# A minibinder for a pyridoxamine 5'-phosphate oxidase family protein

The target is a pyridoxamine 5'-phosphate oxidase family protein from Phyllobacteriaceae.

Target sequence: MANLATVNRDSGPRNAPVWFIWEEGTLWLLGSSDGSAVKHLERDPRCAVEIVHFDNDAGILLHLGLRGSATIEPMSSDRFKRLLHKYLGPQESWNQWFIDNVAQIDHPDGRMIRL

Starting binder sequence: MSEELRELFEKYNNFFLMVAVGLYRNAAQNGLEGLPTNEEVARLVREAFDRARRRGEDASDAGQYVLPVLTVRVEEARQ

Co-folded model of the target and the binder:
């Protein structure tokens, strides 16, 4: 997951892990219209993201830091399905309740955070 | 998924909670071992929303807490 840092209304920091996907040179983060991250970014688009890859058995510790201004976009059904593929696995493994209620329905509160 | 979890999901209609419940149910249906029990998941959800209520925080942030926690537990169980 990505650690997303945003700016509170009082200029204090907020940090939370979020789902992410890289597509076409763009970082996309999962948000919700009523979530703190989206609310903060709509007021102040400044943010930072840190992505860490740790594999103790392979002796790997990698990290990537990003800073910039985010934009908020409506949920893309296709991009959301690609996020689900990343975090849940192949669509063939998705349970039927999930397919019927989440993966096939554009939730009105779903948002993409674009960096 | 227990009836309690389904009731919490319907009550809050929270996007992050919906995704989190879906992630958990998918992992459990696929026979992933080492997952939290349904009771543990229900407790996590109740505690997150009760904490938000006690602190006057937005209920959507409770759902945002639940999804990352379950994502980590599922990823750990896959390893």

All structures and binding outcomes here are computed predictions, and none has been measured.

## The surface around target Trp19 and Leu30

The first variant changes binder valine 21 to isoleucine and threonine 71 to valine. In the starting design, which is the initial reference, Val21 rests on target Trp97, while Thr71 touches target Met1 and Tyr87 and hydrogen-bonds to Trp19. The prediction is a worse binder, and neither mutation is kept. No reliable pose emerges. Valine resembles threonine in shape but has no hydroxyl, so a lost hydrogen bond is a plausible cost, although the larger residue at 21 may also contribute.

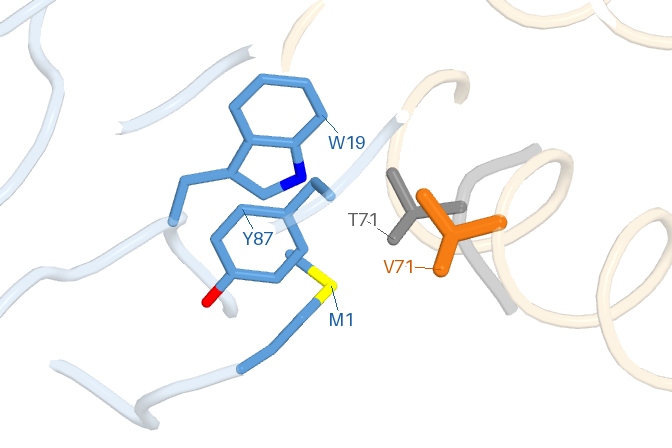
Binder threonine 71 to valine, with the old side chain in gray, the new one in orange, and target Met1, Trp19 and Tyr87 in blue. Dashes in these pictures mark polar contacts in a single prediction; the description keeps to bonds found in a majority of the models.

Binder phenylalanine 16 to histidine alters a helix 2 ring that lies against target Leu30, Gly31 and Ser32. This variant is predicted to bind more weakly than the reference, which stays in place. The variant's position on the target is uncertain. In this sequence context, the smaller, more polar ring may give up useful nonpolar contact.

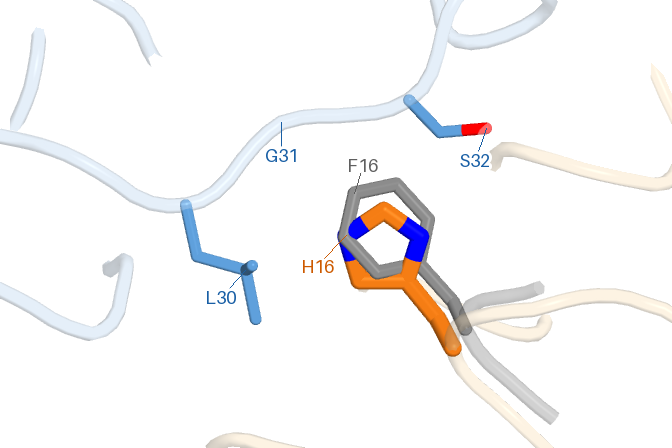
Binder phenylalanine 16 to histidine, beside target Leu30, Gly31 and Ser32.

The next variant combines binder valine 19 to phenylalanine with glutamine 64 to tryptophan. Val19, in helix 2, sits against target Trp19 and Phe80, while Gln64, in helix 4, only grazes the target around Val18 and Ser36. Set against the reference, the variant is predicted to be a far weaker binder and is dropped. It yields no dependable pose. Both mutations add a bulky ring, so crowding at either site could be responsible.

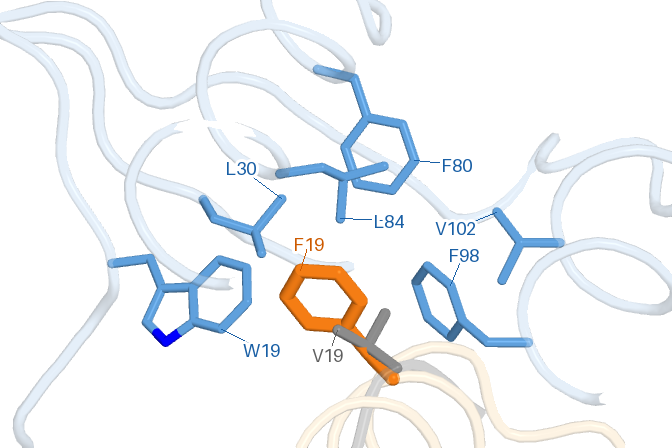
Binder valine 19 to phenylalanine, among target Trp19, Leu30, Phe80, Leu84, Phe98 and Val102.

## Along binder helix 4

Binder glutamate 75 to valine replaces a residue that just brushes target Tyr87. In summary, the predicted effect is a setback, and Glu75 stays. The complex cannot be modelled with confidence, and so light a contact does not explain the result. The lost charge or valine's lower preference for helices might matter.

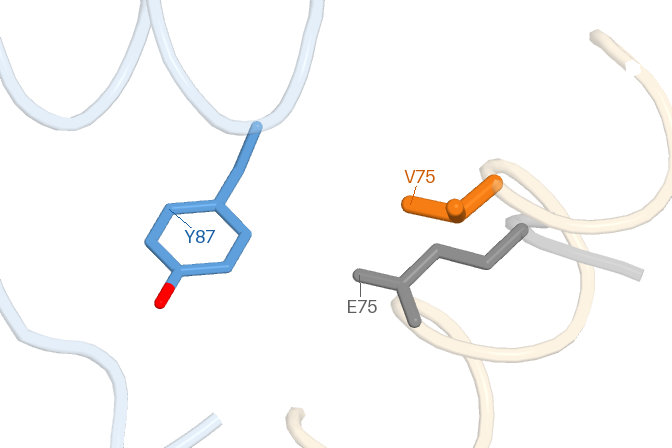
Binder glutamate 75 to valine, near target Tyr87.

Binder serine 60 to alanine comes together with proline 68 to tyrosine. Ser60 touches target Asp34 and hydrogen-bonds to its backbone, and Pro68 lies on target Met1 and Pro17. Versus the reference, this variant is expected to bind far better, and it becomes the new reference.

Ala60 still touches Asp34, without the hydrogen bond, and Tyr68 has the same partners as the proline. Binder Gln64 gains a hydrogen bond to the backbone of target Pro17. Proline lacks the amide hydrogen that a regular helix needs, and alanine favors helices more than serine does, so a better-formed helix 4 is a likely explanation. The share due to each mutation is unknown.

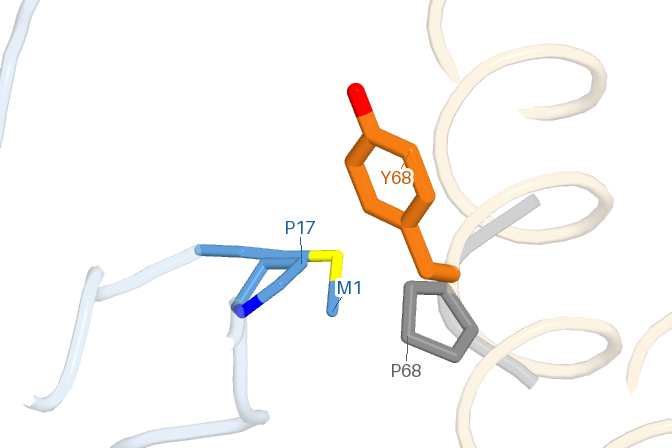
Binder proline 68 to tyrosine, beside target Met1 and Pro17.

Binder aspartate 61 to serine changes a residue that, in the reference, forms a salt bridge with target Arg14 and hydrogen-bonds to both the backbone and side chain of target Ser36. The prediction flags a possible loss of affinity, and Asp61 is retained. Ser61 scarcely reaches Arg14 and has no bonds to Ser36. A short, neutral side chain probably cannot replace a carboxylate that both pairs with a positive charge and accepts hydrogen bonds.

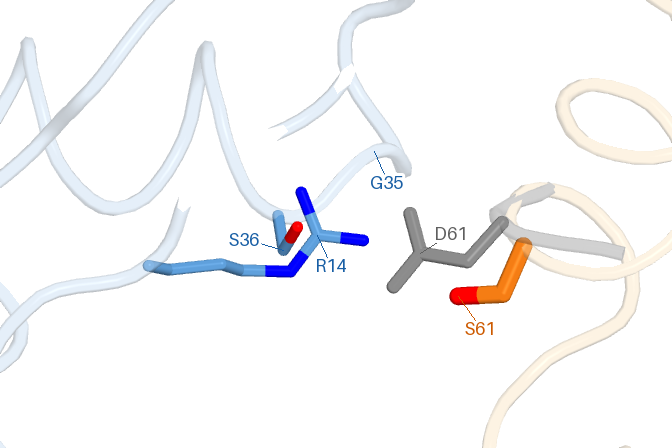
Binder aspartate 61 to serine, with target Arg14, Gly35 and Ser36.

## Binder helix 2 and the loops

Binder phenylalanine 16 to histidine now appears with aspartate 58 to proline. Phe16 contacts target Leu30, Gly31 and Ser32, and Asp58, in the loop before helix 4, forms a salt bridge with target Lys39. The computed result is a better binder, and both mutations are carried forward.

His16 keeps Gly31 and Ser32 but loses Leu30, while Pro58 only skims target Asp34, Ser36 and Lys39. Binder Met18 loses contact with target His107, binder Val21 leaves target Trp97, and binder Asn26 loses a hydrogen bond to the backbone of target Leu88. These losses do not explain the gain, though proline may usefully stiffen the loop. Since histidine alone fares worse in the starting design, either Pro58 outweighs its cost or its effect depends on the surrounding sequence.

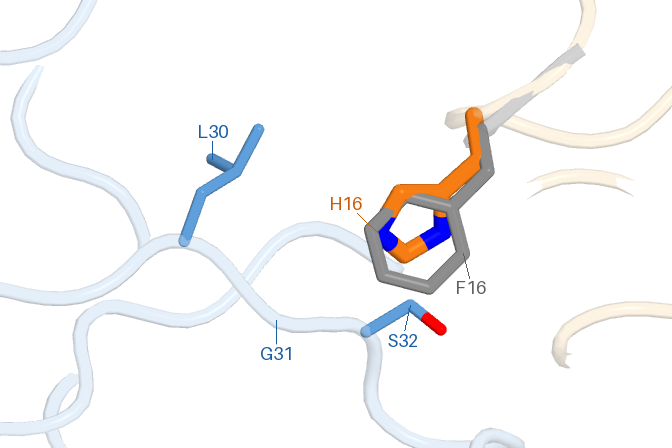
Binder phenylalanine 16 to histidine, with target Leu30, Gly31 and Ser32.

Binder threonine 37 to serine removes a methyl group from a loop residue with no lasting target contact. The variant is expected to bind on par with the reference, and it is not adopted. Ser37 makes no persistent contact either, which likely explains why the mutation matters so little.

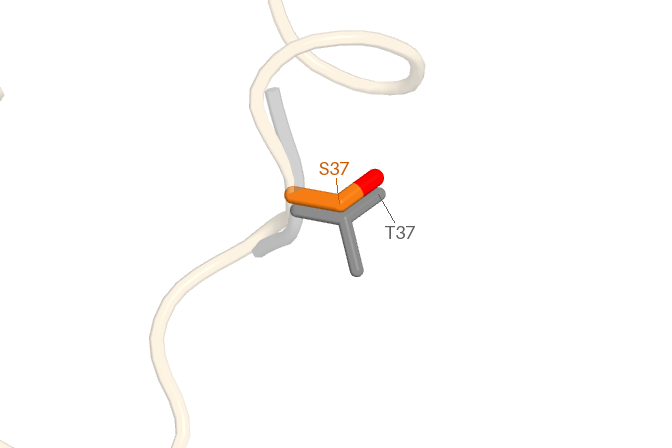
Binder threonine 37 to serine, with no target residue near enough to be drawn.

Binder asparagine 26 to methionine replaces a helix 2 amide that touches target Leu88 and hydrogen-bonds to the backbone of target Asn95. Set against the reference, the variant is modelled as an equivalent binder, so Asn26 stays. Met26 spreads over target Leu88, Trp94, Asn95 and Phe98, and binder Arg78 gains packing against Leu88. However, the hydrogen bond disappears, and binder Phe9, Met18 and Gln29 lose contact with target Trp97, Val102 and Asn95, respectively. The gains and losses appear to cancel.

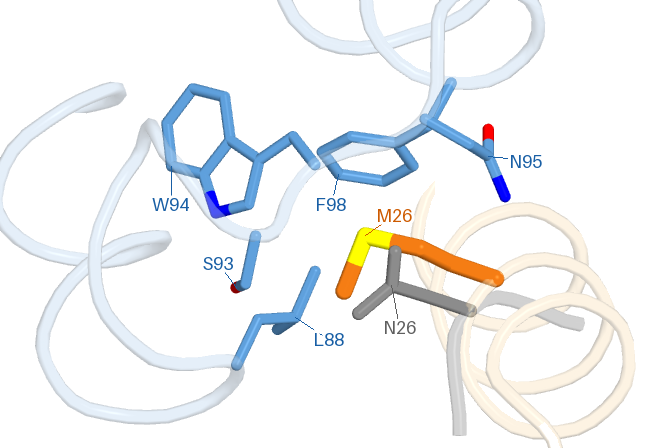
Binder asparagine 26 to methionine, among target Leu88, Ser93, Trp94, Asn95 and Phe98.

## Target Asp34 and the stretch from Tyr87 to Trp97

Binder alanine 60 to leucine and arginine 78 to histidine alter opposite ends of helix 4. Ala60 rests on target Asp34, and Arg78 hydrogen-bonds to the backbone of target Tyr87 and Leu88. The prediction amounts to a large setback, and the reference stands. Without a trustworthy pose, the cause is uncertain. Leucine may be too bulky for the polar loop it faces, and histidine may be too short to reach the backbone carbonyls.

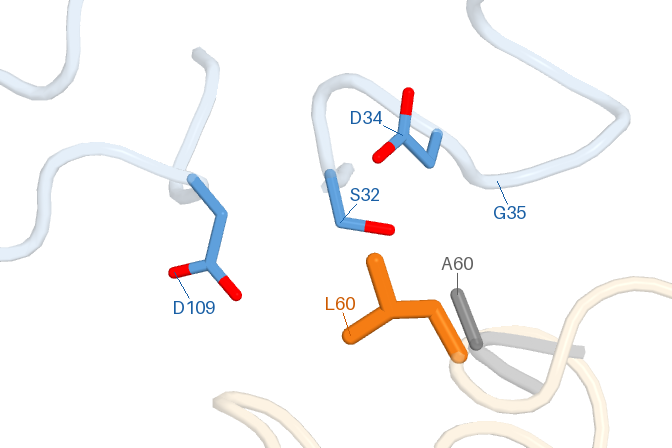
Binder alanine 60 to leucine, near target Ser32, Asp34, Gly35 and Asp109.

Binder arginine 25 to aspartate reverses the charge of a helix 2 residue that lies against target Trp97. Versus the reference, the variant is predicted to bind better, and it takes over that role. Asp25 exchanges the Trp97 contact for a hydrogen bond to target Asn95. The short carboxylate is a good acceptor, and its bond may be worth more than the packing of a long, flexible arginine.

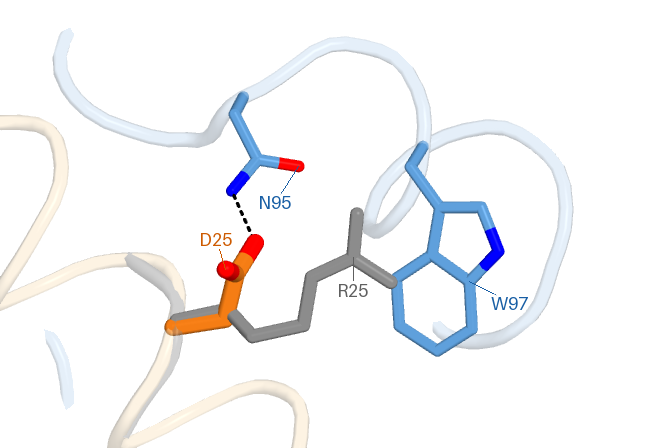
Binder arginine 25 to aspartate, with target Asn95 and Trp97.

## The aromatic patch at target Trp19 and Tyr87

Binder threonine 71 to aspartate is paired with arginine 78 to valine. Thr71 touches target Met1 and Tyr87 and hydrogen-bonds to Trp19, while Arg78 bonds to the backbone of target Tyr87 and Leu88. The calculation flags a possible large loss of affinity, and neither mutation is kept. Asp71 retains only Met1, Val78 has no stable partner, and binder Asn26 stops packing against target Leu88 and Trp94. The lost hydrogen bonds and a charge placed in largely nonpolar surroundings may both contribute.

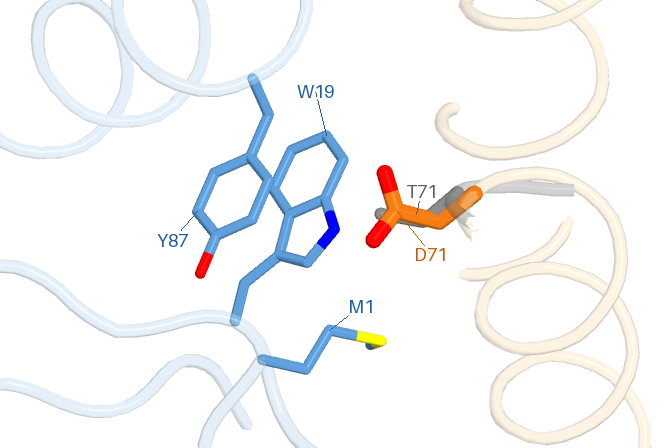
Binder threonine 71 to aspartate, beside target Met1, Trp19 and Tyr87.

Binder threonine 71 to tyrosine, on its own, puts a larger hydroxyl-bearing residue at the same contact with target Met1, Trp19 and Tyr87. The prediction is a far worse binder, so Thr71 remains. Tyr71 touches Met1 and Tyr87 but makes no hydrogen bond to Trp19. Binder Arg78 also loses its bond to the Tyr87 backbone, and binder Asn26 its contact with target Leu88. The ring probably carries the hydroxyl too far out and disturbs the neighboring fit.

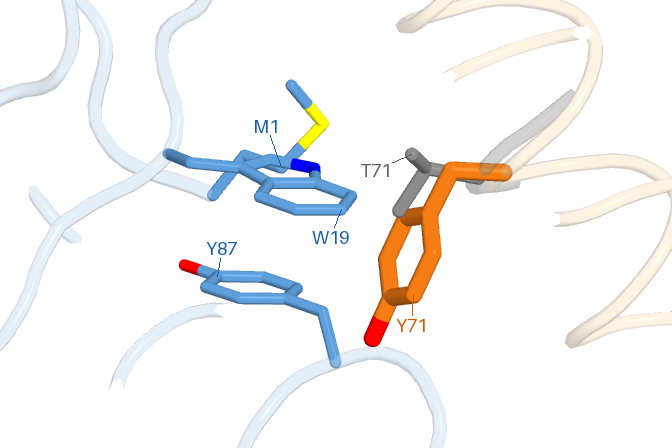
Binder threonine 71 to tyrosine, beside target Met1, Trp19 and Tyr87.

Another variant joins binder valine 19 to alanine with alanine 60 to leucine. Val19 contacts target Trp19 and Phe80, and Ala60 contacts target Asp34. Binding is expected to be much weaker than for the reference, which is unchanged. Ala19 reaches Trp19 but not Phe80, possibly leaving a gap. Leu60 touches target Ser32 as well as Asp34, but may fit poorly there. Both variants containing Leu60 fare badly, although neither isolates it.

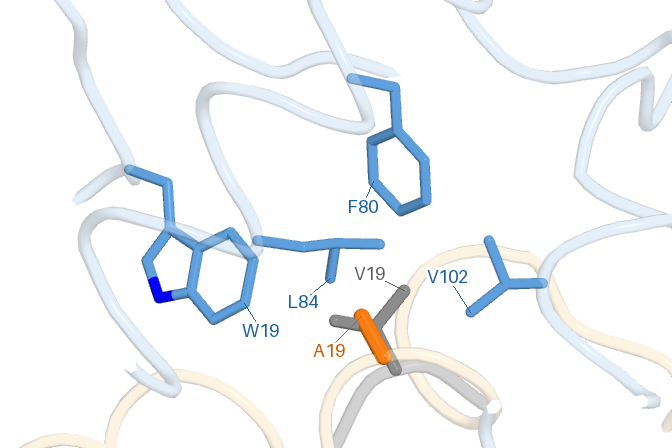
Binder valine 19 to alanine, among target Trp19, Phe80, Leu84 and Val102.

Binder leucine 67 to glycine accompanies glutamate 75 to valine. Leu67 leans on target Trp19, and Glu75 lightly meets target Tyr87. Set against the reference, this is computed to be a far weaker binder, and it is set aside. Neither new residue holds a target contact. Glycine removes the packing against Trp19 and probably loosens helix 4, but Val75, unfavorable alone in the starting design, may share the cost.

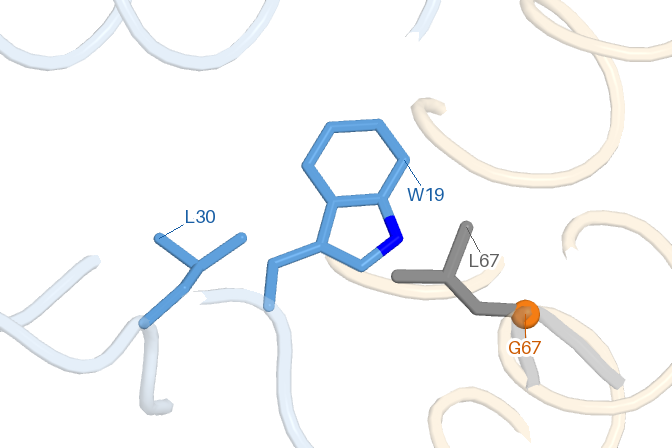
Binder leucine 67 to glycine, near target Trp19 and Leu30.

Binder phenylalanine 9 to leucine is combined with leucine 23 to phenylalanine. Phe9, in helix 1, touches target Trp97, and Leu23, in helix 2, touches target Leu88. In summary, the prediction is an improvement, and the variant becomes the reference.

Leu9 keeps the Trp97 contact, while Phe23 reaches target Trp19 and Tyr87 as well as Leu88. Binder Met18 gains contacts with target Trp97 and Asn101, although binder Arg78 loses its bond to the Leu88 backbone. Fuller packing of the aromatic patch is a plausible reason, but the effects of the two mutations cannot be separated.

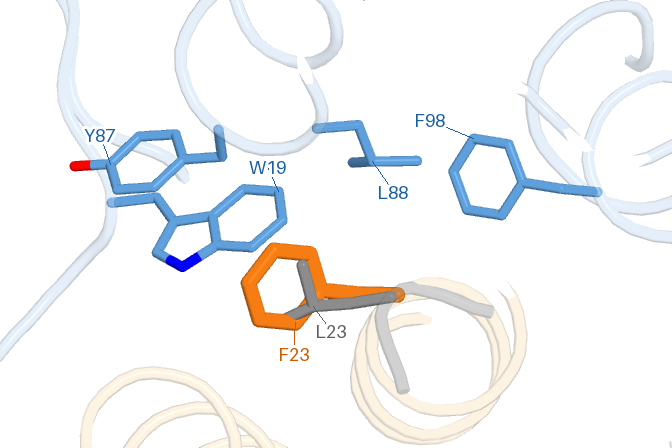
Binder leucine 23 to phenylalanine, among target Trp19, Tyr87, Leu88 and Phe98.

## The whole interface

This last reference is the best design of the series and is predicted to bind far better than the start. It carries Leu9, His16, Phe23, Asp25, Pro58, Ala60 and Tyr68.

Final binder sequence: MSEELRELLEKYNNFHLMVAVGFYDNAAQNGLEGLPTNEEVARLVREAFDRARRRGEPAADAGQYVLYVLTVRVEEARQ

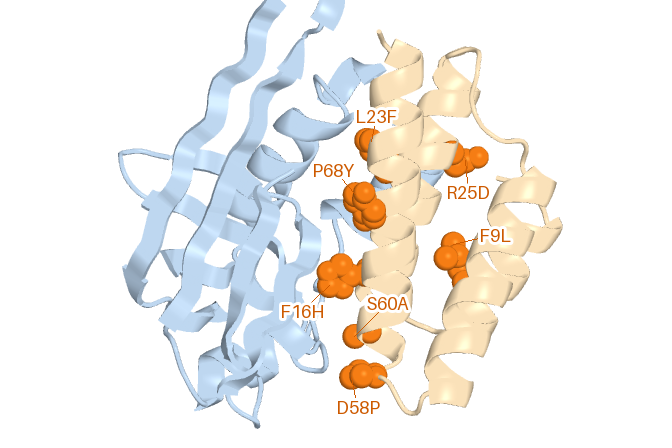
The final complex, with the target in pale blue, the binder in pale orange, and side chains that differ from the start as orange spheres.

The predictions favor an interface carried by binder helices 2 and 4. On helix 2, they favor nonpolar side chains of fitting size: valine at 19 against target Trp19 and Phe80, and probably an aromatic ring at 23 against Trp19, Tyr87 and Leu88. Binder Phe15, never varied, lies among target Leu30, Met75 and Phe80. Farther along, the binder's polar Asp25, Asn26, Gln29 and Asn30 hydrogen-bond to the target at Ser93 and Asn95, though methionine does about as well at 26.

On helix 4, they favor a carboxylate at 61 for target Arg14 and Ser36, leucine at 67 and a small hydroxyl-bearing residue at 71 for target Trp19, and a long hydrogen-bond donor at 78 for the backbone of target Tyr87. Alanine at 60 together with tyrosine at 68 is much preferred to serine with proline.

The clearest binder residues to avoid are serine at 61, tyrosine at 71 and valine at 75. Paired mutations also argue, less directly, against a much larger or smaller residue at 19, bulk at 60 or 64, glycine at 67, valine or aspartate at 71, and a shorter side chain at 78.